User: The target is the NIPSNAP domain-containing protein from Chloroflexota.

Target sequence: MLIVRDIFQVKWGQSNATVALFKEIRTMAEAKGGKGFATRILTDASGPFFTVVIESEVANLGEWERTLKERFADPDFAAWFARSAALVETGRREFYNLEG

Starting binder: GPSRRARYRAARAALRRAAPRLLQFGLEQVDQGEEPDDDQLEDARQWLHGYVEHHLSPGLIDEDIDDLKDLADDLNDDIAARVRARARARAAQ

Predicted structure:
């Protein structure tokens, strides 16, 4: 099991809006039978200012890559992505093994 | 370890150090032409309250935490006023 951690620096004062957008897309993904997407949505407690962290669960990297391709082929996800990209200044992705 | 009073003074000082950095980041956004709206200013206020609640609160009593949240509100009022003033000055140029 992998944990995928997406770490975003968002525009000043845009944490609440970004969290709302990720809750929206999580709900849409679940409605389409998706599992493990955005299981946790976190914001920084102490900085860097306006950091949003999204954790997702996947069985392995191949499953993640397949899921990514499917998401970007979905026009609903593409529309959502355009809205969220306007709030995000930078981001990075990290992968962790789940050990407990 | 430090007394509760010493922890409170340290927490108060930490909050007073965080506010100028939050302000400076906000002024940089204005200088790039992005004036914060009321929802963005409220988000910044909630950041300060979360900082008090989750980062500064260990070893404090509820009265201390309430006092720090009141200070956070005062600091955020100043941030909002200064961000708005910078935006008005920029628009007038």

Every structure and binding effect discussed here is a computational prediction rather than a measurement.

For the first trial, say what changing the binder's Asp43 to Phe does to the interaction.

Model: It is predicted to loosen the interaction. Asp43, in the binder's second helix, lies against target Gly13, Ser15 and Asn16 and hydrogen-bonds to the backbone of Ser15 and Asn16. Phenylalanine cannot make those bonds, which may be why this variant has no reliable placement on the target. The starting design remains the running best.

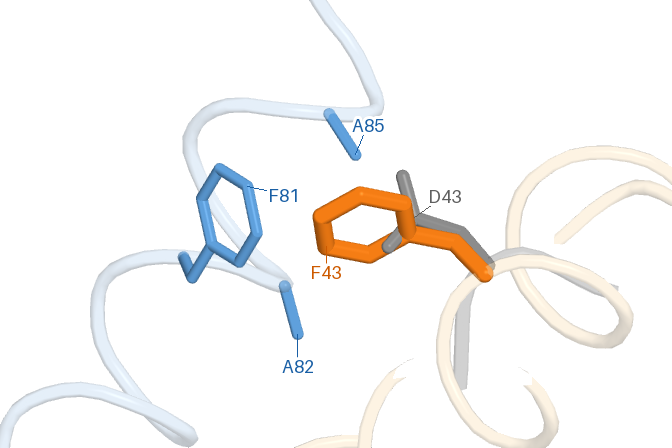
Asp43 to Phe, with the old binder overlaid on the new pose: old side chain gray, new one orange, and target Phe81, Ala82 and Ala85 blue. These views use one predicted model apiece and draw its polar contacts as dashes; some don't hold up in repeat predictions, and the text doesn't count them.

User: Does Gln40 to Glu make the binder less effective?

Model: Yes, it is computed to be less effective. Gln40, also in the second helix, hydrogen-bonds to the backbone of target Trp12 and touches Gly13 and Gln14. With glutamate, the binding pose is uncertain. The shape is similar, so the likely problem is trading a neutral hydrogen-bond donor for a negative charge.

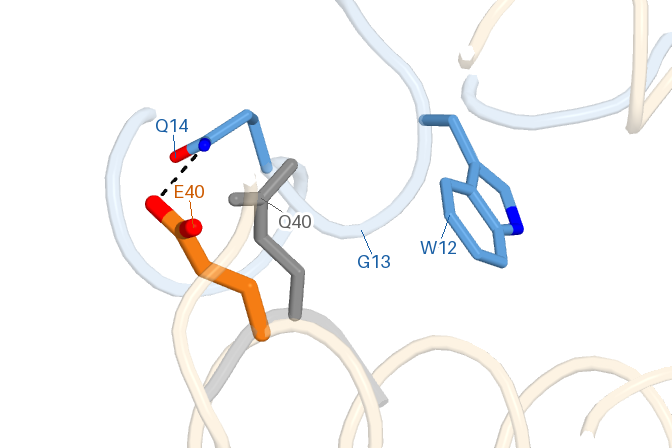
Gln40 to Glu, with target Trp12, Gly13 and Gln14.

User: Is the Trp47 to Phe version a better binder than the running best?

Model: No, it is predicted to be poorer. From the second helix, Trp47 hydrogen-bonds to target Asp44 and rests against Ser46 and Phe49. Phenylalanine is smaller and lacks the ring NH. Either difference could matter, but the pose is too doubtful to tell.

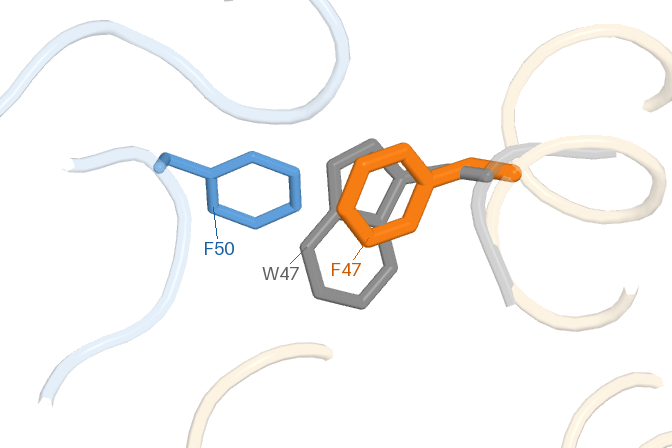
Trp47 to Phe, with target Phe50 and the old binder overlaid on the new pose.

User: Could Gln40 to Asn cost the binder some of its grip?

Model: Yes, the modelled grip loosens, and no dependable pose emerges. Asparagine keeps the amide but is a carbon shorter, so it may fail to reach the backbone of target Trp12.

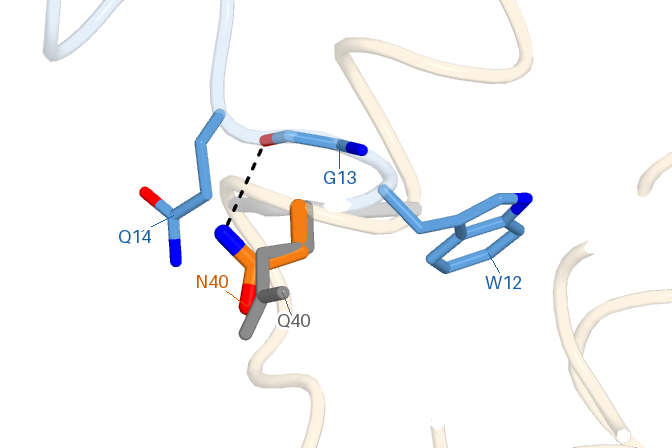
Gln40 to Asn, beside target Trp12, Gly13 and Gln14.

User: What does Ala18 to Val do to the interaction?

Model: It tightens the predicted interaction greatly. Ala18, in the binder's first helix, only grazes target Phe49, whereas valine packs against it. The added methyl groups probably fill a gap beside the ring and shield nonpolar surface from water. Val18 is carried forward in the new running best.

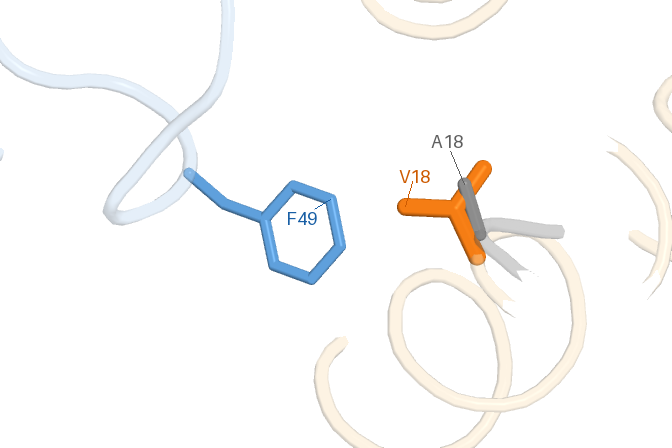
Ala18 to Val, with target Phe49.

User: Does Trp47 to Ser render the binder less effective?

Model: Yes, far less effective in the prediction. Serine still touches target Phe49, but loses the hydrogen bond to Asp44 and the contacts tryptophan has with Ser46 and Phe50 in the running best. Binder Arg21 also parts from target Phe49, and binder Ile79 from target Trp12, suggesting that so small a side chain unsettles the wider interface.

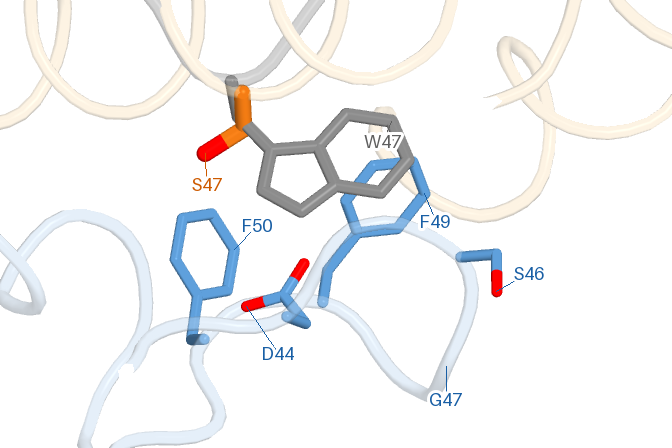
Trp47 to Ser, among target Asp44, Ser46, Gly47, Phe49 and Phe50.

User: Does the Gln40 to Phe version bind better than the running best?

Model: No, it is expected to bind far more poorly, and its placement is unreliable. A phenyl ring cannot supply glutamine's hydrogen bond to the backbone of target Trp12, and it may crowd the loop at Gly13 and Gln14.

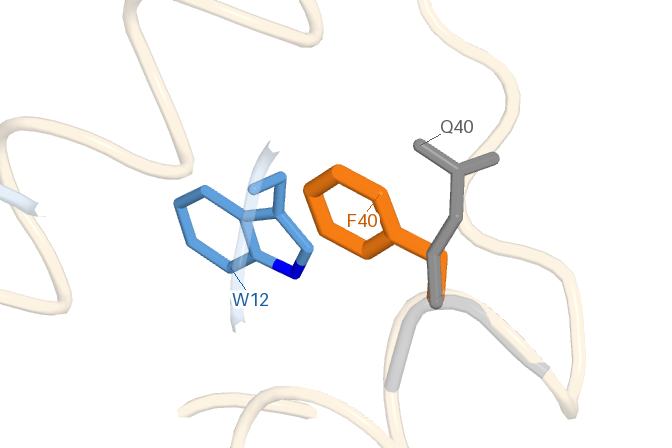
Gln40 to Phe, with target Trp12 and the old binder overlaid on the new pose.

User: Could Leu22 to Met weaken the binder's grip?

Model: Yes, the computed grip loosens sharply. Leu22, in the first helix, nestles among target Trp12, Phe49 and Phe50, while its backbone hydrogen-bonds to Trp12. Methionine leaves the pose unresolved. Although it is also hydrophobic, its flexible, unbranched chain may fit these rings less well.

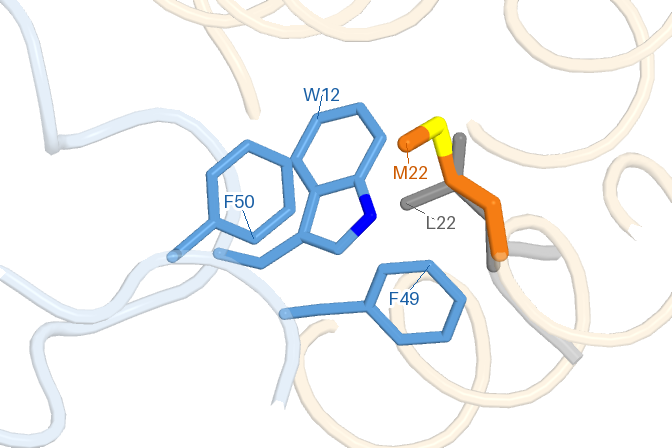
Leu22 to Met, with target Trp12, Phe49 and Phe50.

User: Say what Asp43 to Leu does to the interaction.

Model: It loosens the predicted interaction greatly, leaving no trustworthy pose. Leucine branches much as aspartate does, but has no side-chain oxygen to bond with the backbone of target Ser15 and Asn16. That points to a need for polarity here.

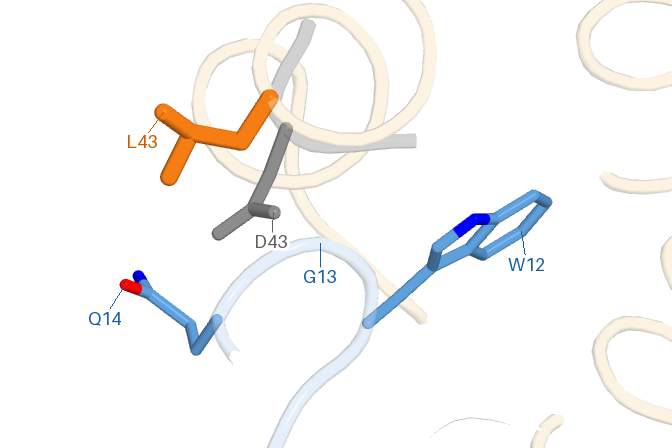
Asp43 to Leu, with target Trp12, Gly13 and Gln14 and the old binder overlaid on the new pose.

User: Is the binder less effective after Phe25 to Arg?

Model: Yes, it is modelled as far less effective. Phe25, in the first helix, contacts target Trp12, Phe49 and Phe50. Arginine keeps Trp12 and Phe49 and forms a salt bridge with target Glu89, but loses Phe50. Elsewhere, binder Asp43 gains a hydrogen bond to the backbone of target Gln14, while binder Trp47 and Tyr51 leave target Ser46. The polar gains apparently cannot repay the lost aromatic packing.

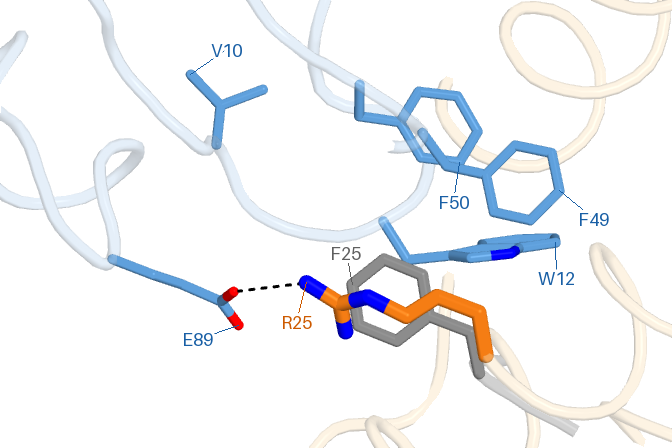
Phe25 to Arg, among target Val10, Trp12, Phe49, Phe50 and Glu89.

User: Is the Leu22 to Val version a better binder than the running best?

Model: No, it is predicted to be much poorer, with an uncertain pose. Valine is shorter and may not span target Trp12, Phe49 and Phe50. Together with the methionine trial, this suggests that leucine's particular shape matters.

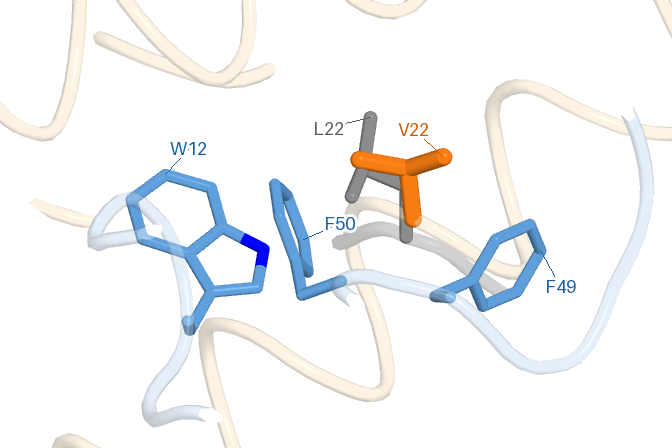
Leu22 to Val, beside target Trp12, Phe49 and Phe50.

User: Could Pro36 to Ile cost the binder some grip?

Model: No, the predicted grip tightens. Both residues touch target Trp12 from the loop between the binder's first and second helices, and with isoleucine, binder Gln40 also packs against Trp12. The larger side chain or a freer loop may let the binder close more snugly around that tryptophan. Ile36 joins Val18 in the running best.

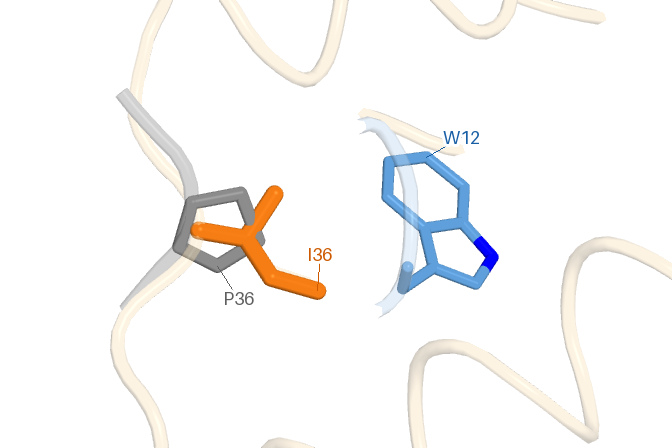
Pro36 to Ile, with target Trp12.

User: What does Gln29 to Trp do to the interaction?

Model: It loosens the modelled interaction. Gln29, in the first helix, touches target Trp12, and tryptophan additionally reaches Lys11 and Glu89. However, the salt bridge between binder Glu34 and target Lys11 disappears, a loss that may outweigh the extra packing.

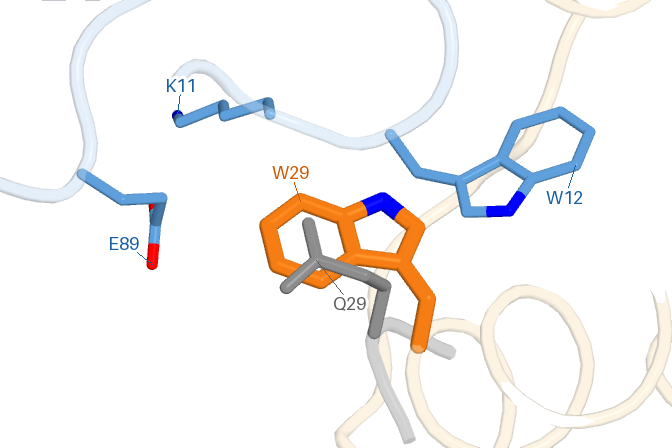
Gln29 to Trp, with target Lys11, Trp12 and Glu89.

User: Does Arg21 to Phe make the binder less effective?

Model: Yes, it is computed to be less effective. Arginine and phenylalanine both lean on target Phe49 from the first helix, so the contacts do not explain the decline.

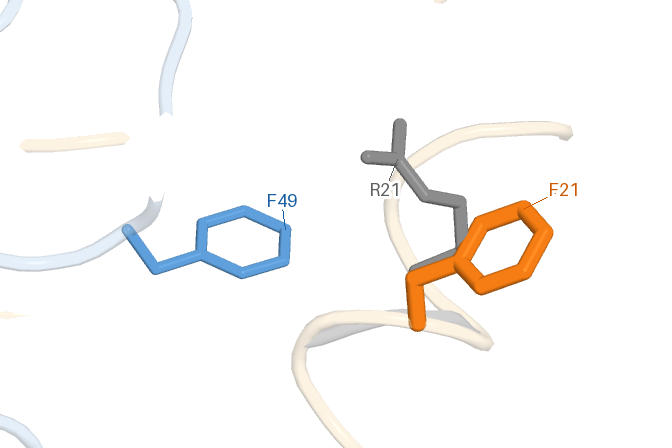
Arg21 to Phe, beside target Phe49.

User: Does the Trp47 to His version bind better than the running best?

Model: No, its predicted binding is far poorer. Histidine keeps the hydrogen bond to target Asp44 and the contacts with Phe49 and Phe50, but loses Ser46, and binder Gln40 no longer packs against target Trp12. The hydrogen bond alone therefore seems insufficient without tryptophan's broad ring system.

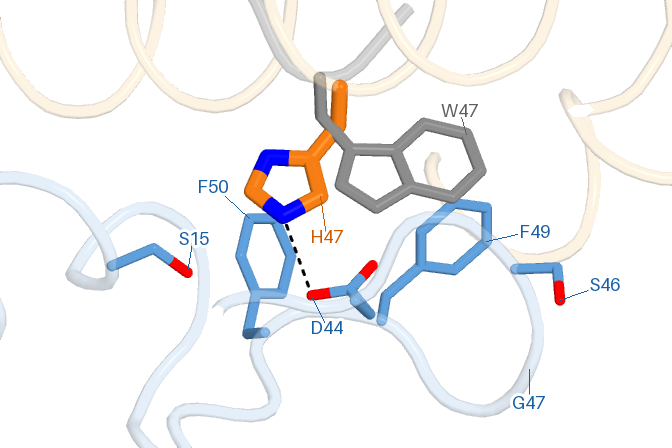
Trp47 to His, among target Ser15, Asp44, Ser46, Gly47, Phe49 and Phe50.

User: Could Arg21 to Val reduce the binder's grip?

Model: Yes, the grip is expected to loosen. Valine retains the contact with target Phe49, as phenylalanine does, so again the contacts offer no explanation. Arginine's long charged side chain, or its greater tendency to form a helix, might contribute.

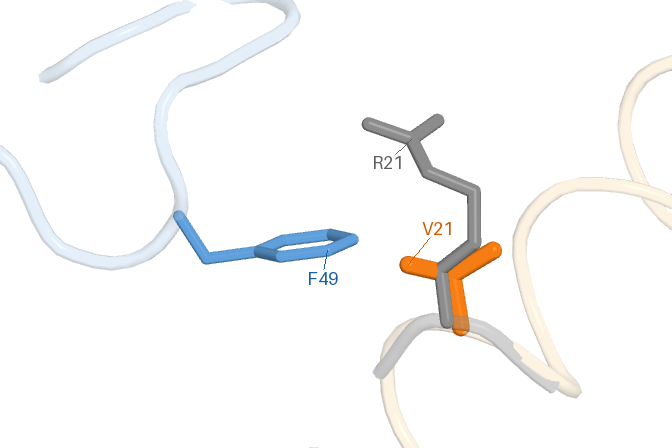
Arg21 to Val, with target Phe49.

User: Say what Asp43 to Val does to the interaction.

Model: It loosens the computed interaction. Valine touches target Gly13, Asn16 and Phe50, and binder His55 picks up target Ala45, but the hydrogen bonds to the backbone of Ser15 and Asn16 are gone. As with phenylalanine and leucine, nonpolar surface appears to be a poor substitute for them.

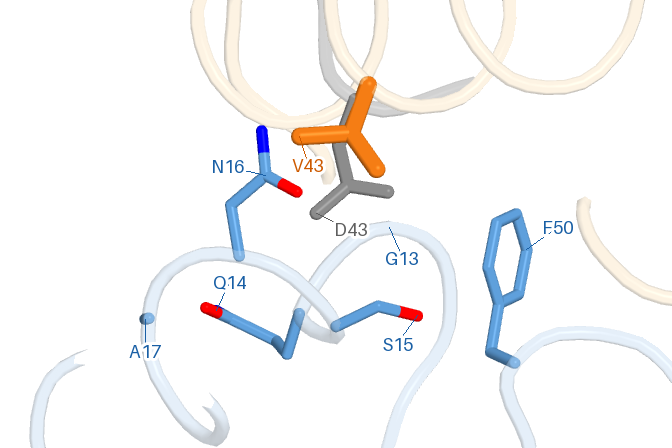
Asp43 to Val, with target Gly13 through Ala17 and Phe50.

User: Does His55 to Val render the binder less effective?

Model: No, it is predicted to be more effective. In the second helix, His55 touches target Ser46, while valine meets Ala45 instead. A compact nonpolar side chain plausibly suits alanine's methyl group, and the gain comes even though binder Trp47 loses contact with target Phe50. Val55 enters the running best.

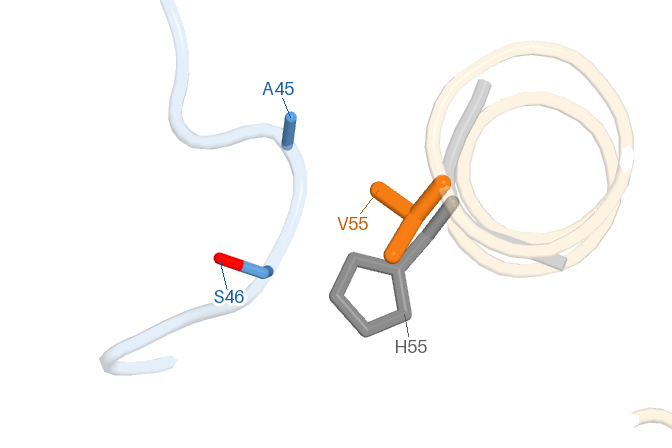
His55 to Val, with target Ala45 and Ser46.

User: Is the Val18 to Ile version a better binder than the running best?

Model: No, they are predicted to be about on par. Both side chains sit against target Phe49, and with isoleucine, binder Trp47 regains target Phe50. Valine seems to supply enough bulk already, and it stays.

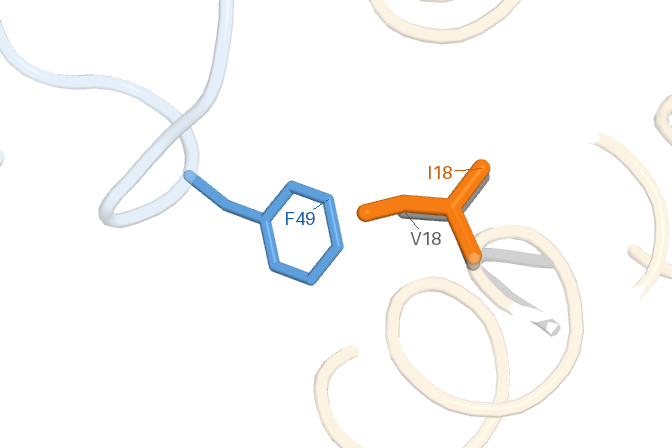
Val18 to Ile, beside target Phe49.

User: Which design is best overall?

Model: The one combining Ala18 to Val, Pro36 to Ile and His55 to Val. With these replacements it is predicted to bind far better than the starting design, and its interface is modelled with confidence.

Final binder: GPSRRARYRAARAALRRVAPRLLQFGLEQVDQGEEIDDDQLEDARQWLHGYVEHVLSPGLIDEDIDDLKDLADDLNDDIAARVRARARARAAQ

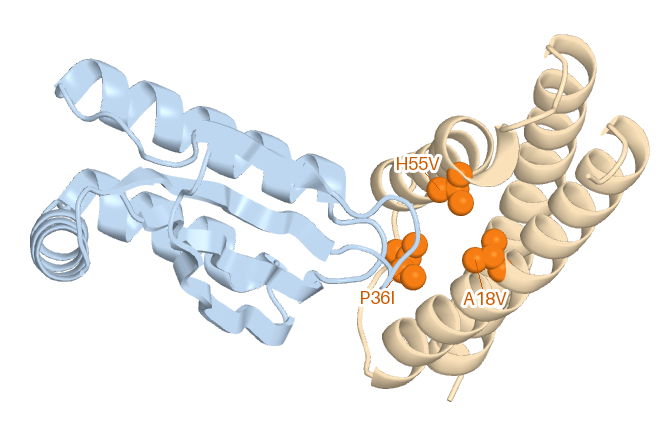
The whole final complex, with the target pale blue, the binder pale orange and the side chains that differ from the start as orange spheres.

User: What does this target want from a binder?

Model: The predictions favor closely fitted hydrophobic packing around target Trp12, Phe49 and Phe50. On the binder, that means Leu22 and Phe25 among those rings, valine or isoleucine at position 18 against Phe49, and Ile36 against Trp12. Binder Val55 extends the nonpolar contact to target Ala45.

They also favor specific polar partners for the target's main chain: binder Gln40 for the backbone of Trp12, and binder Asp43 for that of Ser15 and Asn16. Binder Trp47 combines a large aromatic surface with a hydrogen bond to target Asp44. Binder Arg21 is preferred over phenylalanine or valine, and the salt bridge from binder Glu34 to target Lys11 looks worth preserving.

In the binder, the predictions argue against shrinking Trp47, making Asp43 nonpolar, altering the length or chemistry of Gln40, or placing arginine at position 25 or tryptophan at 29. Even mild-looking replacements such as Leu22 to Met carry a large predicted cost, so side-chain shape deserves as much attention as chemical class.